Edits to a minibinder modelled against a SIMPL domain-containing protein

The target was a SIMPL domain-containing protein from Flavobacterium sp.

Target sequence: MKNILKIALLLVVITTTSFAQTTERFIRIVGNSSYEFKADSYRVYFNVSEILPNNYSKEEYKSLETSIQETMDFLKKNGVKENQIFKNYKNKNVGNYNNVKSEFYYVDVTNKETLSKITSLKNASFKVEMTKFLFLNIDPNIESNMSKQAINDANRKANSIAKEVGKKIGKILNIEDKTTSCCSDFGEVDQEIISRKYTLNITFELVD

Starting binder sequence: MLEKIERFVRRINPDEFEAFRRELRAASDDYGMVIELVMDYVEQYIRRLRENGEDTEEKVEEVKEEAEELFEEFLEEQKQ

Computed backbone of the complex, before any changes:
């Protein structure tokens, strides 16, 4: 008697709860920030070679050692210090370049005027191979600042959308960092300016 | 030979040595990458000397010569 009523009441409770589906109300927003990094240093790869005698061009012999000394004197005259000049040991074991004794170097400079003087030097024993850009003085706080900006961007977007539907944003329910690369370890690159983007997927609760 | 390279880098960049060791293990099968990695640390050392006003011609030439000697030994071993 009472057990039948308890079972029926339990079945009614079970059936009413199966009709009640609740979905947490939320908004998922992509927050972005971007920054343009400018190169602060320039790396010039160059080689220095001996000059072989040539009756047609009237070039006289110049030893590799003399060619190197003249090149280093030119660099020093233009404000390049020895601590900015390096042998390129990766290429040292390639052997003689085009059957002419050669040495391979790179030089790091921070001044575009100095860069221009080096890259425009006309000397038969000297050849620029390439110029690369370096980013040595990156602000250590830049990634933290970009993440703060991405959060602020997401917050502004979420609030704008919530307002349009007569709601407010509540607590953050989830943060997913979608940033693939940001803000250091650029190495040597061909671009004087590098753009990077910091991207967060943020889920906000929608409340009244 | 990798031990000689490690001792050299530890001496010139002790604070960054553990990072170097991790990078060296990742690069150790590619001789060109090992040379590039060591030169990155030589460049860092020379840059730090310059920032501190300690970049005498003698110190700069000494570290460059030590690196060159290490690379010559390293490359010779790889021909074996």
């Amino acid at each position: 008697m009472k057990n039948i009523l308890k079972i029926a009441l339990l079945l009614v409770v079970i059936t009413t709860t199966s009709f009640a589906q609740t979905t947490e109300r939320f908004i998922r927003i992509v927050g972005n920030s971007s920054y343009e990094f400018k190169a602060d240093s320039y790396r010039v790869y160059f080689n220095v070679s001996e000059i072989l005698p040539n009756n047609y061009s009237k070039e006289e012999y110049k030893s590799l050692e003399t060619s190197i000394q003249e090149t280093m004197d030119f660099l020093k005259k233009n404000g390049v210090k020895e601590n900015q000049i390096f042998k390129n040991y990766k290429n040292k074991n390639v052997g003689n370049y085009n059957n002419v004794k050669s040495e391979f170097y790179y030089v790091d400079v921070t001044n575009k005027e100095t860069l221009s003087k080096i890259t425009s030097l006309k000397n038969a024993s000297f050849k620029v191979e390439m110029t690369k850009f370096l980013f040595l003085n990156i602000d250590p706080n830049i990634e933290s600042n970009m993440s703060k900006q991405a959060i602020n961007d997401a917050n502004r977007k979420a609030n704008s959308i919530a307002k349009e539907v007569g709601k407010k944003i509540g607590k953050i329910l989830n943060i997913e960092d979608k940033t693939t690369s940001c803000c250091s370890d650029f190495g040597e690159v061909d671009q004087e300016i590098i753009s990077r983007k910091y991207t967060l997927n943020i889920t906000f609760e929608l409340v009244d | 030979m990798l031990e000689k390279i490690e001792r050299f880098v530890r001496r010139i960049n002790p604070d960054e040595f553990e990072a170097f060791r991790r990078e060296l293990r990742a690069a150790s099968d590619d001789y060109g990458m090992v040379i590039e990695l060591v030169m990155d640390y030589v460049e860092q050392y020379i840059r730090r000397l310059r920032e501190n006003g300690e970049d005498t011609e003698e110190k700069v030439e000494e570290v460059k010569e030590e690196a060159e000697e290490l690379f010559e030994e390293f490359l010779e071993e790889q021909k074996q």

Every structure and every change in binding described here came from computation, not from experiment.

(1) The first mutant carried K64P. In the starting design, which served as the incumbent, K64 in the binder's fourth helix hydrogen-bonded to the backbone of target residues E82 and I85 and lay against the target's F86. Computed binding went down sharply, and no reliable bound arrangement was found. Proline cannot make those side-chain hydrogen bonds and tends to kink a helix, so the edit probably removed an anchor and distorted its support.

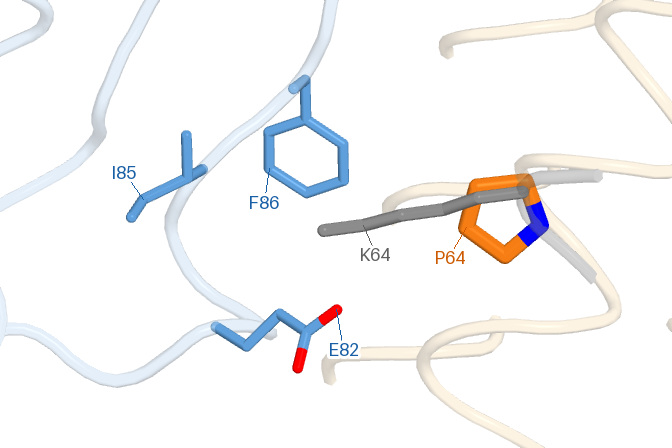
K64P is shown laid onto the incumbent's pose, with the old side chain in gray, the new one in orange and target residues E82, I85 and F86 in blue. Only one of the repeated predictions is pictured each time, with dashes for its possible hydrogen bonds; the text goes by what most predictions agree on, which may be fewer bonds.

(2) E61H and E68R were made together in the fourth helix. The binder's E61 sat near the like charge of the target's E82, while E68 formed a salt bridge with the target's K87 and rested on its Y89. The pair sent computed binding down steeply, leaving the binder's placement uncertain. An arginine at 68 would face K87 with a like charge, a plausible cause, although the histidine's share could not be separated.

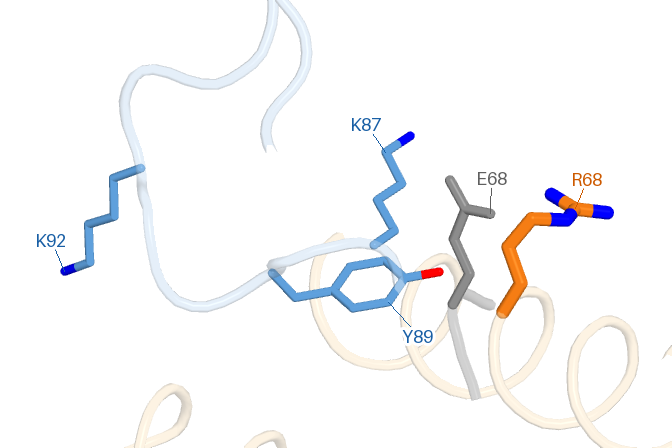
E68R is shown with target residues K87, Y89 and K92.

(3) The next mutant combined R50D with K64M. R50, in the binder's third helix, hydrogen-bonded to the target's N83, and K64 held the target backbone at E82 and I85 while touching F86. Computed binding went far down, and the complex could not be modelled with confidence. Methionine is nearly as long as lysine but lacks the amino group that donates hydrogen bonds. That loss may have been enough, though the aspartate could also have contributed.

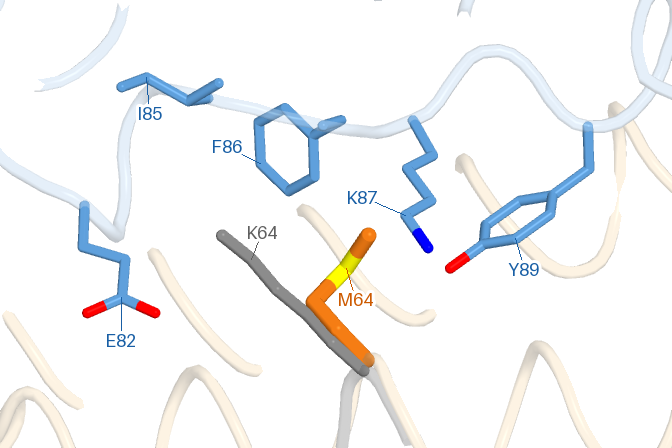
K64M is shown laid onto the incumbent's pose, with target residues E82, I85, F86, K87 and Y89.

(4) E43Q altered the third helix. The binder's E43 formed a salt bridge with the target's R43, hydrogen-bonded to its Y106 and pressed against F86 and Y106, with the like-charged target residue D108 nearby. There was a large drop in computed binding, and no dependable pose emerged. Glutamine keeps the shape of glutamate without the charge, which suggested that pairing with the target's arginine mattered more than any repulsion from D108.

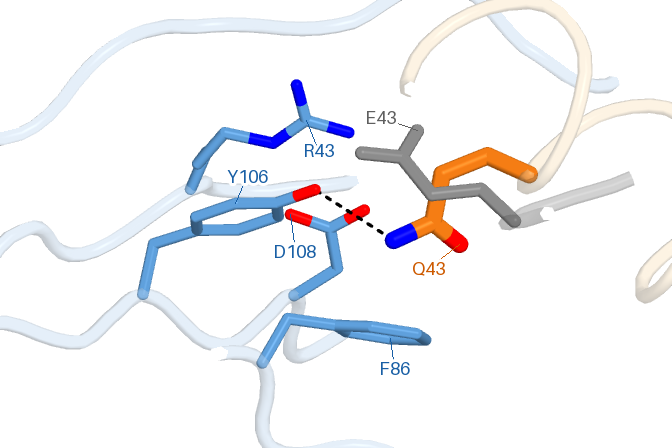
E43Q is shown with target residues R43, F86, Y106 and D108.

(5) I35E replaced a third-helix isoleucine that lay against the target's Y89. Computed binding went down by a wide margin, with no trustworthy model of the complex. A carboxylate is costly to strip of water and makes a poor partner for the face of an aromatic ring, so the glutamate probably could not reproduce the isoleucine's close nonpolar fit.

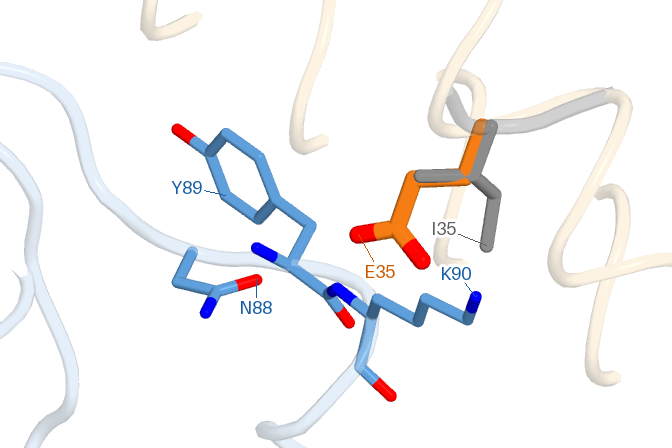
I35E is shown laid onto the incumbent's pose, with target residues N88, Y89 and K90.

(6) R47F was paired with E68D. R47, in the binder's third helix, rested on the target's L136, and E68 engaged the target's K87 and Y89. In this mutant computed binding went down, and the starting design remained the incumbent. F47 only grazed the target's N137. D68 touched and hydrogen-bonded to Y89 but made no salt bridge with K87, and the binder's M39 lost its contact with Y89. The rigid ring may have been unable to follow arginine's path to L136, but neither edit could be blamed alone.

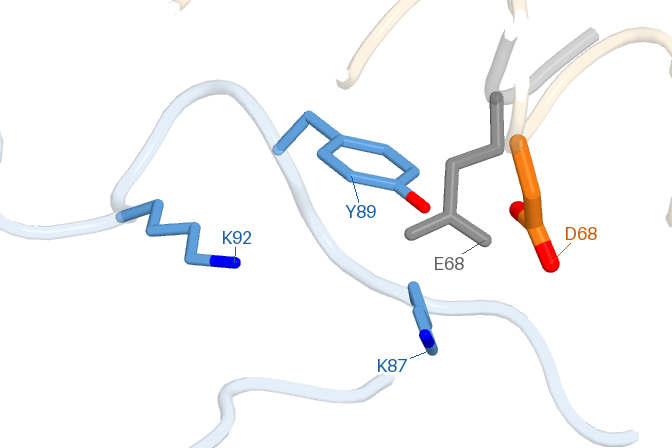
E68D is shown with target residues K87, Y89 and K92.

(7) I35L exchanged the binder's isoleucine beside the target's Y89 for its isomer. Computed binding went down heavily, and the binder found no convincing position. Leucine is similarly hydrophobic but branches one carbon farther from the backbone. Taken with I35E, the result implied that this site depended on shape as well as nonpolar character.

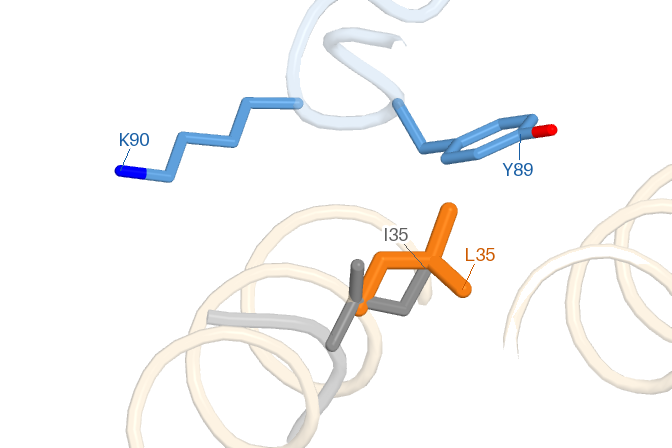
I35L is shown with target residues Y89 and K90.

(8) K64R substituted arginine for the binder lysine that touched the target's F86 and bonded to the backbone of E82 and I85. A steep fall in computed binding followed, again without a reliable pose. Positive charge was evidently not sufficient. Lysine's compact amino group may fit among the backbone carbonyls in a way that a broad, flat guanidinium cannot, a reading also consistent with the proline and methionine mutants.

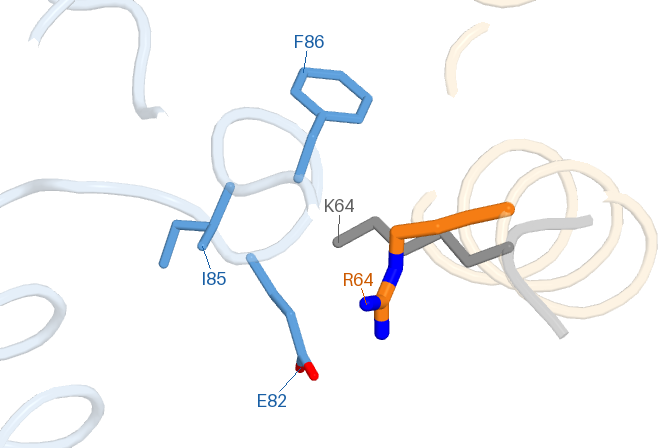
K64R is shown with target residues E82, I85 and F86.

(9) This mutant carried R50H and E57W. The binder's R50 hydrogen-bonded to the target's N83, and E57, in the fourth helix, lay near the like charge of the target's E82. Computed binding went down. H50 merely brushed the target's K81, and W57 made no lasting contact. The binder's K64 gained contact with N83, including a bond to its backbone, but I46 and the loop residue D55 both lost their hold on it. Disturbance around N83 was the likely cost, whichever edit caused it.

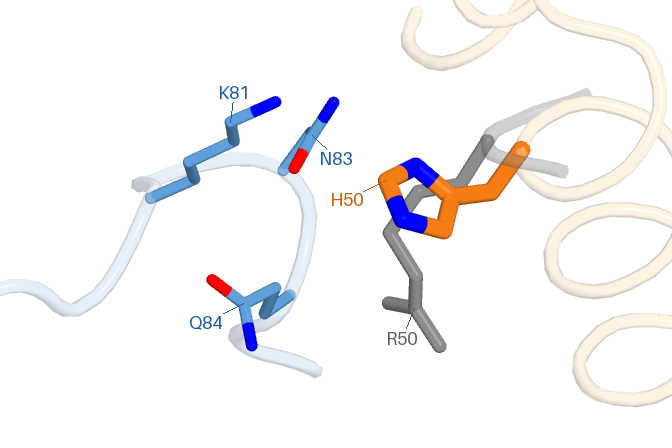
R50H is shown with target residues K81, N83 and Q84.

(10) E43K and R50N both lay in the third helix. The binder's E43 engaged the target's R43, F86 and Y106, and R50 bonded to the target's N83. Computed binding went a long way down, and the bound arrangement was left unresolved. Lysine would turn the salt bridge with R43 into a repulsion. Since merely neutralizing this position had been so costly, E43K was the likelier cause, though R50N was not tested alone.

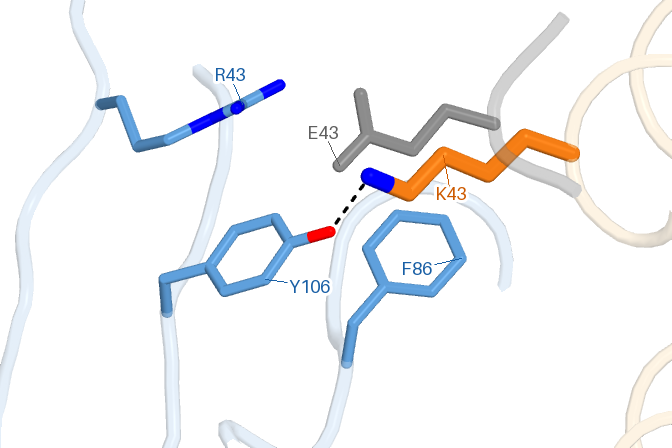
E43K is shown with target residues R43, F86 and Y106.

(11) R47L placed a leucine where the binder's arginine had rested on the target's L136. Computed binding went down greatly, and no pose could be trusted. That one contact did not readily explain so large a loss, since two leucines should pack well together. Arginine's reach or charge may have mattered, as both leucine and the earlier phenylalanine lacked them.

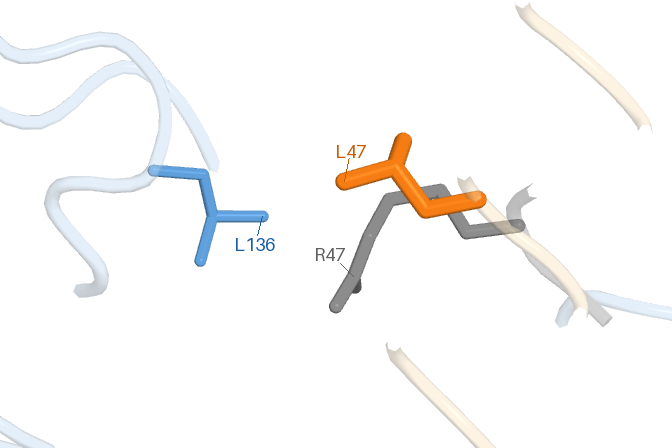
R47L is shown with target residue L136.

(12) R50E was combined with E68D. The binder's R50 bonded to the target's N83, while E68 paired with the target's K87 and lay on its Y89. Computed binding went up, and this mutant became the incumbent, carrying both edits forward. E50 kept a hydrogen bond to N83, and D68 kept both the salt bridge and the tyrosine contact. Elsewhere, the binder's I35 and L75 came to rest on the target's K90 and K92, respectively, and D55 formed a salt bridge with the target's K81. A more acidic binder may have settled better against this lysine-rich surface. Neither edit could take sole credit, however, and E68D had also been present when computed binding went down in mutant 6.

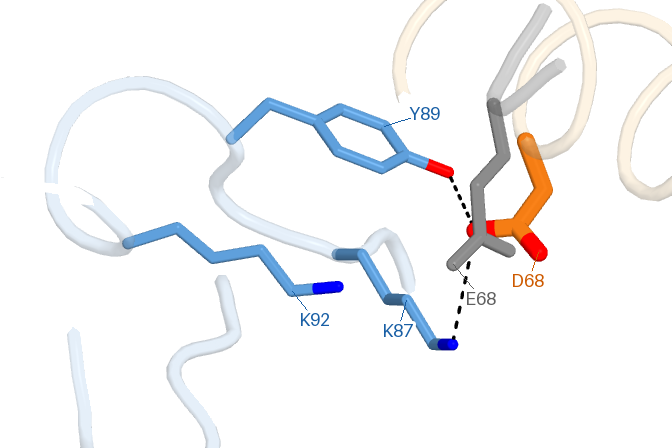
E68D is shown with target residues K87, Y89 and K92.

(13) V60I lengthened a fourth-helix valine that touched the target's N83. With this edit computed binding went up, and the mutant took over as the incumbent, retaining R50E and E68D. I60 lay against both E82 and N83 of the target, although the binder's D55 lost its salt bridge with K81. Isoleucine keeps valine's branching and adds one carbon, which probably filled a small gap beside this short target helix.

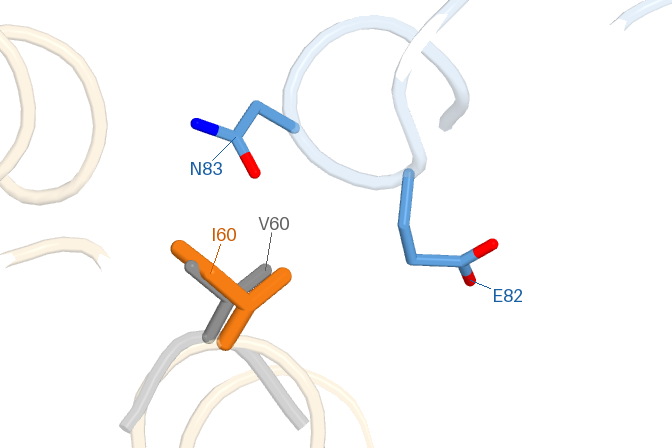
V60I is shown with target residues E82 and N83.

(14) F71L replaced a fourth-helix phenylalanine that rested on the target's Y89. Computed binding was essentially unchanged, and the edit was not carried forward. L71 still touched Y89, now joined by the binder's E72 and L75, and E72 formed a salt bridge with the target's K92. An aromatic ring therefore seemed dispensable here, perhaps because neighbouring residues made up for the smaller side chain.

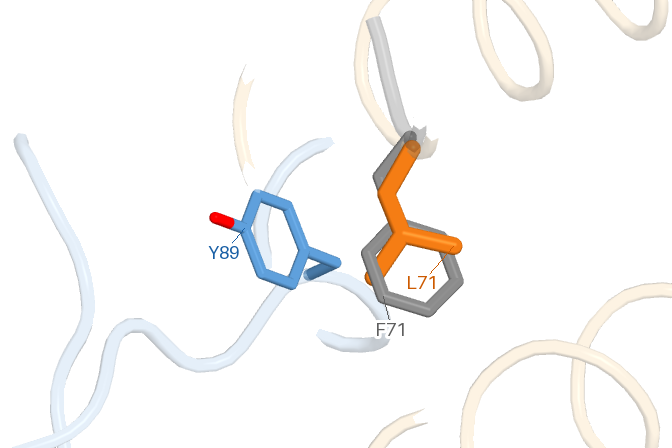
F71L is shown with target residue Y89.

(15) E57D and F71L were applied together. In the incumbent, E57 had no persistent contact with the target, and F71 lay on the target's Y89. The combination took computed binding down sharply. L71 kept its contact, L75 again reached Y89, and E72 again paired with K92. D57 formed a salt bridge with the target's K81 and a hydrogen bond to N83, but the binder's I46 and D55 lost N83, and M39 lost Y89. Because F71L alone had been neutral, suspicion fell on the aspartate.

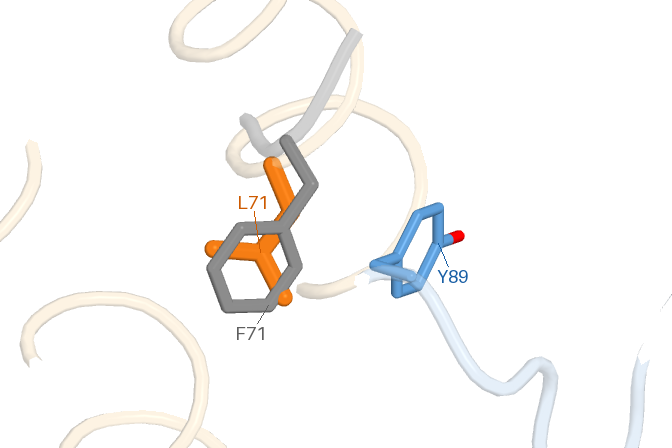
F71L is shown with target residue Y89.

(16) E57D was then made alone, shortening the binder glutamate that had no stable partner on the target. Computed binding again went far down, showing that this edit sufficed for a large loss. D57 hydrogen-bonded to the target's N83, while the binder's D55 lost its bond to that residue, I60 lost the target's E82, and M39 lost Y89. The aspartate may have competed with D55 and shifted the binder, so that a new hydrogen bond came at the expense of established contacts.

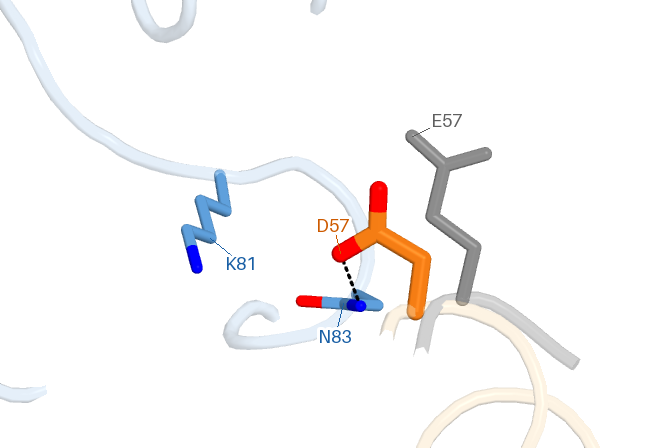
E57D is shown with target residues K81 and N83.

(17) M39V was paired with I60Y. M39, in the binder's third helix, lay against the target's F86 and Y89, and I60 against its E82 and N83. Computed binding went down markedly, and no credible complex was obtained. Valine was probably too short to span both rings, and tyrosine may have overfilled a space suited to isoleucine, but the two effects could not be told apart.

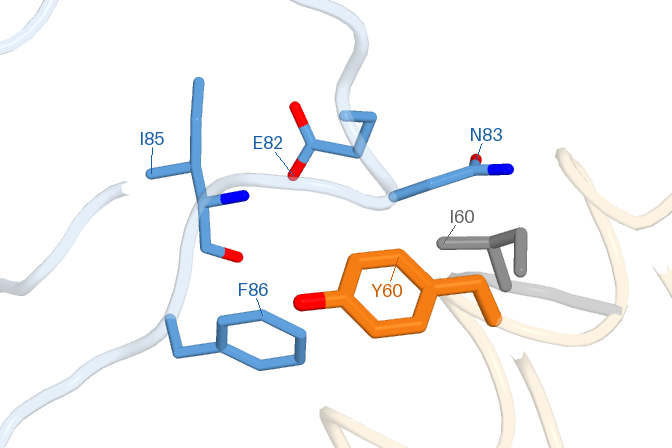
I60Y is shown laid onto the incumbent's pose, with target residues E82, N83, I85 and F86.

The best design overall was mutant 13, which carried R50E, V60I and D68 from the E68D edit. Its computed binding was far above that of the starting design, and its interface was modelled with confidence.

Final binder sequence: MLEKIERFVRRINPDEFEAFRRELRAASDDYGMVIELVMDYVEQYIRRLEENGEDTEEKIEEVKEEADELFEEFLEEQKQ

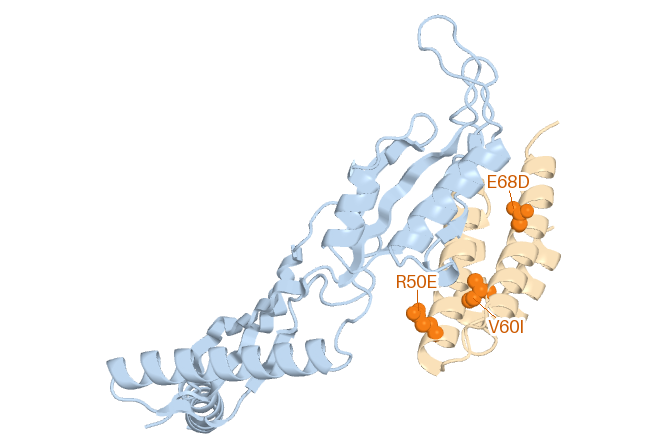
The whole final complex is shown with the target in pale blue, the binder in pale orange and the side chains that differ from the start as orange spheres.

The predictions favored a binder whose third and fourth helices covered the target's F86 and Y89 with well-fitted nonpolar side chains. The binder's I35 lay on Y89 and K90, M39 spanned both rings, and I46 touched F86 and N83. Position 71 accepted phenylalanine or leucine against Y89, whereas position 60 did best with isoleucine against the target's E82 and N83.

Around this core, the models favored acidic binder residues opposite the target's basic ones: E36 with K90, E43 with R43, and D68 with K87, the last also hydrogen-bonding to Y89. They favored lysine at 64, which bonded to the target backbone at E82 and I85 and, in the final design, formed a salt bridge with E82. The binder's D55 was best left bonded to the target's N83. Arginine was preferred at 47, and glutamate at 50 was favored in company with D68, although neither 47 nor 50 was among the final design's main contacts.

The predictions argued against removing the negative charge at binder position 43, placing aspartate at 57 and, less certainly, placing a positive charge at 68 or a bulky ring at 60. Even conservative exchanges at I35 and K64 were poorly tolerated, which suggested that this surface selected for side-chain shape as well as charge and hydrophobicity.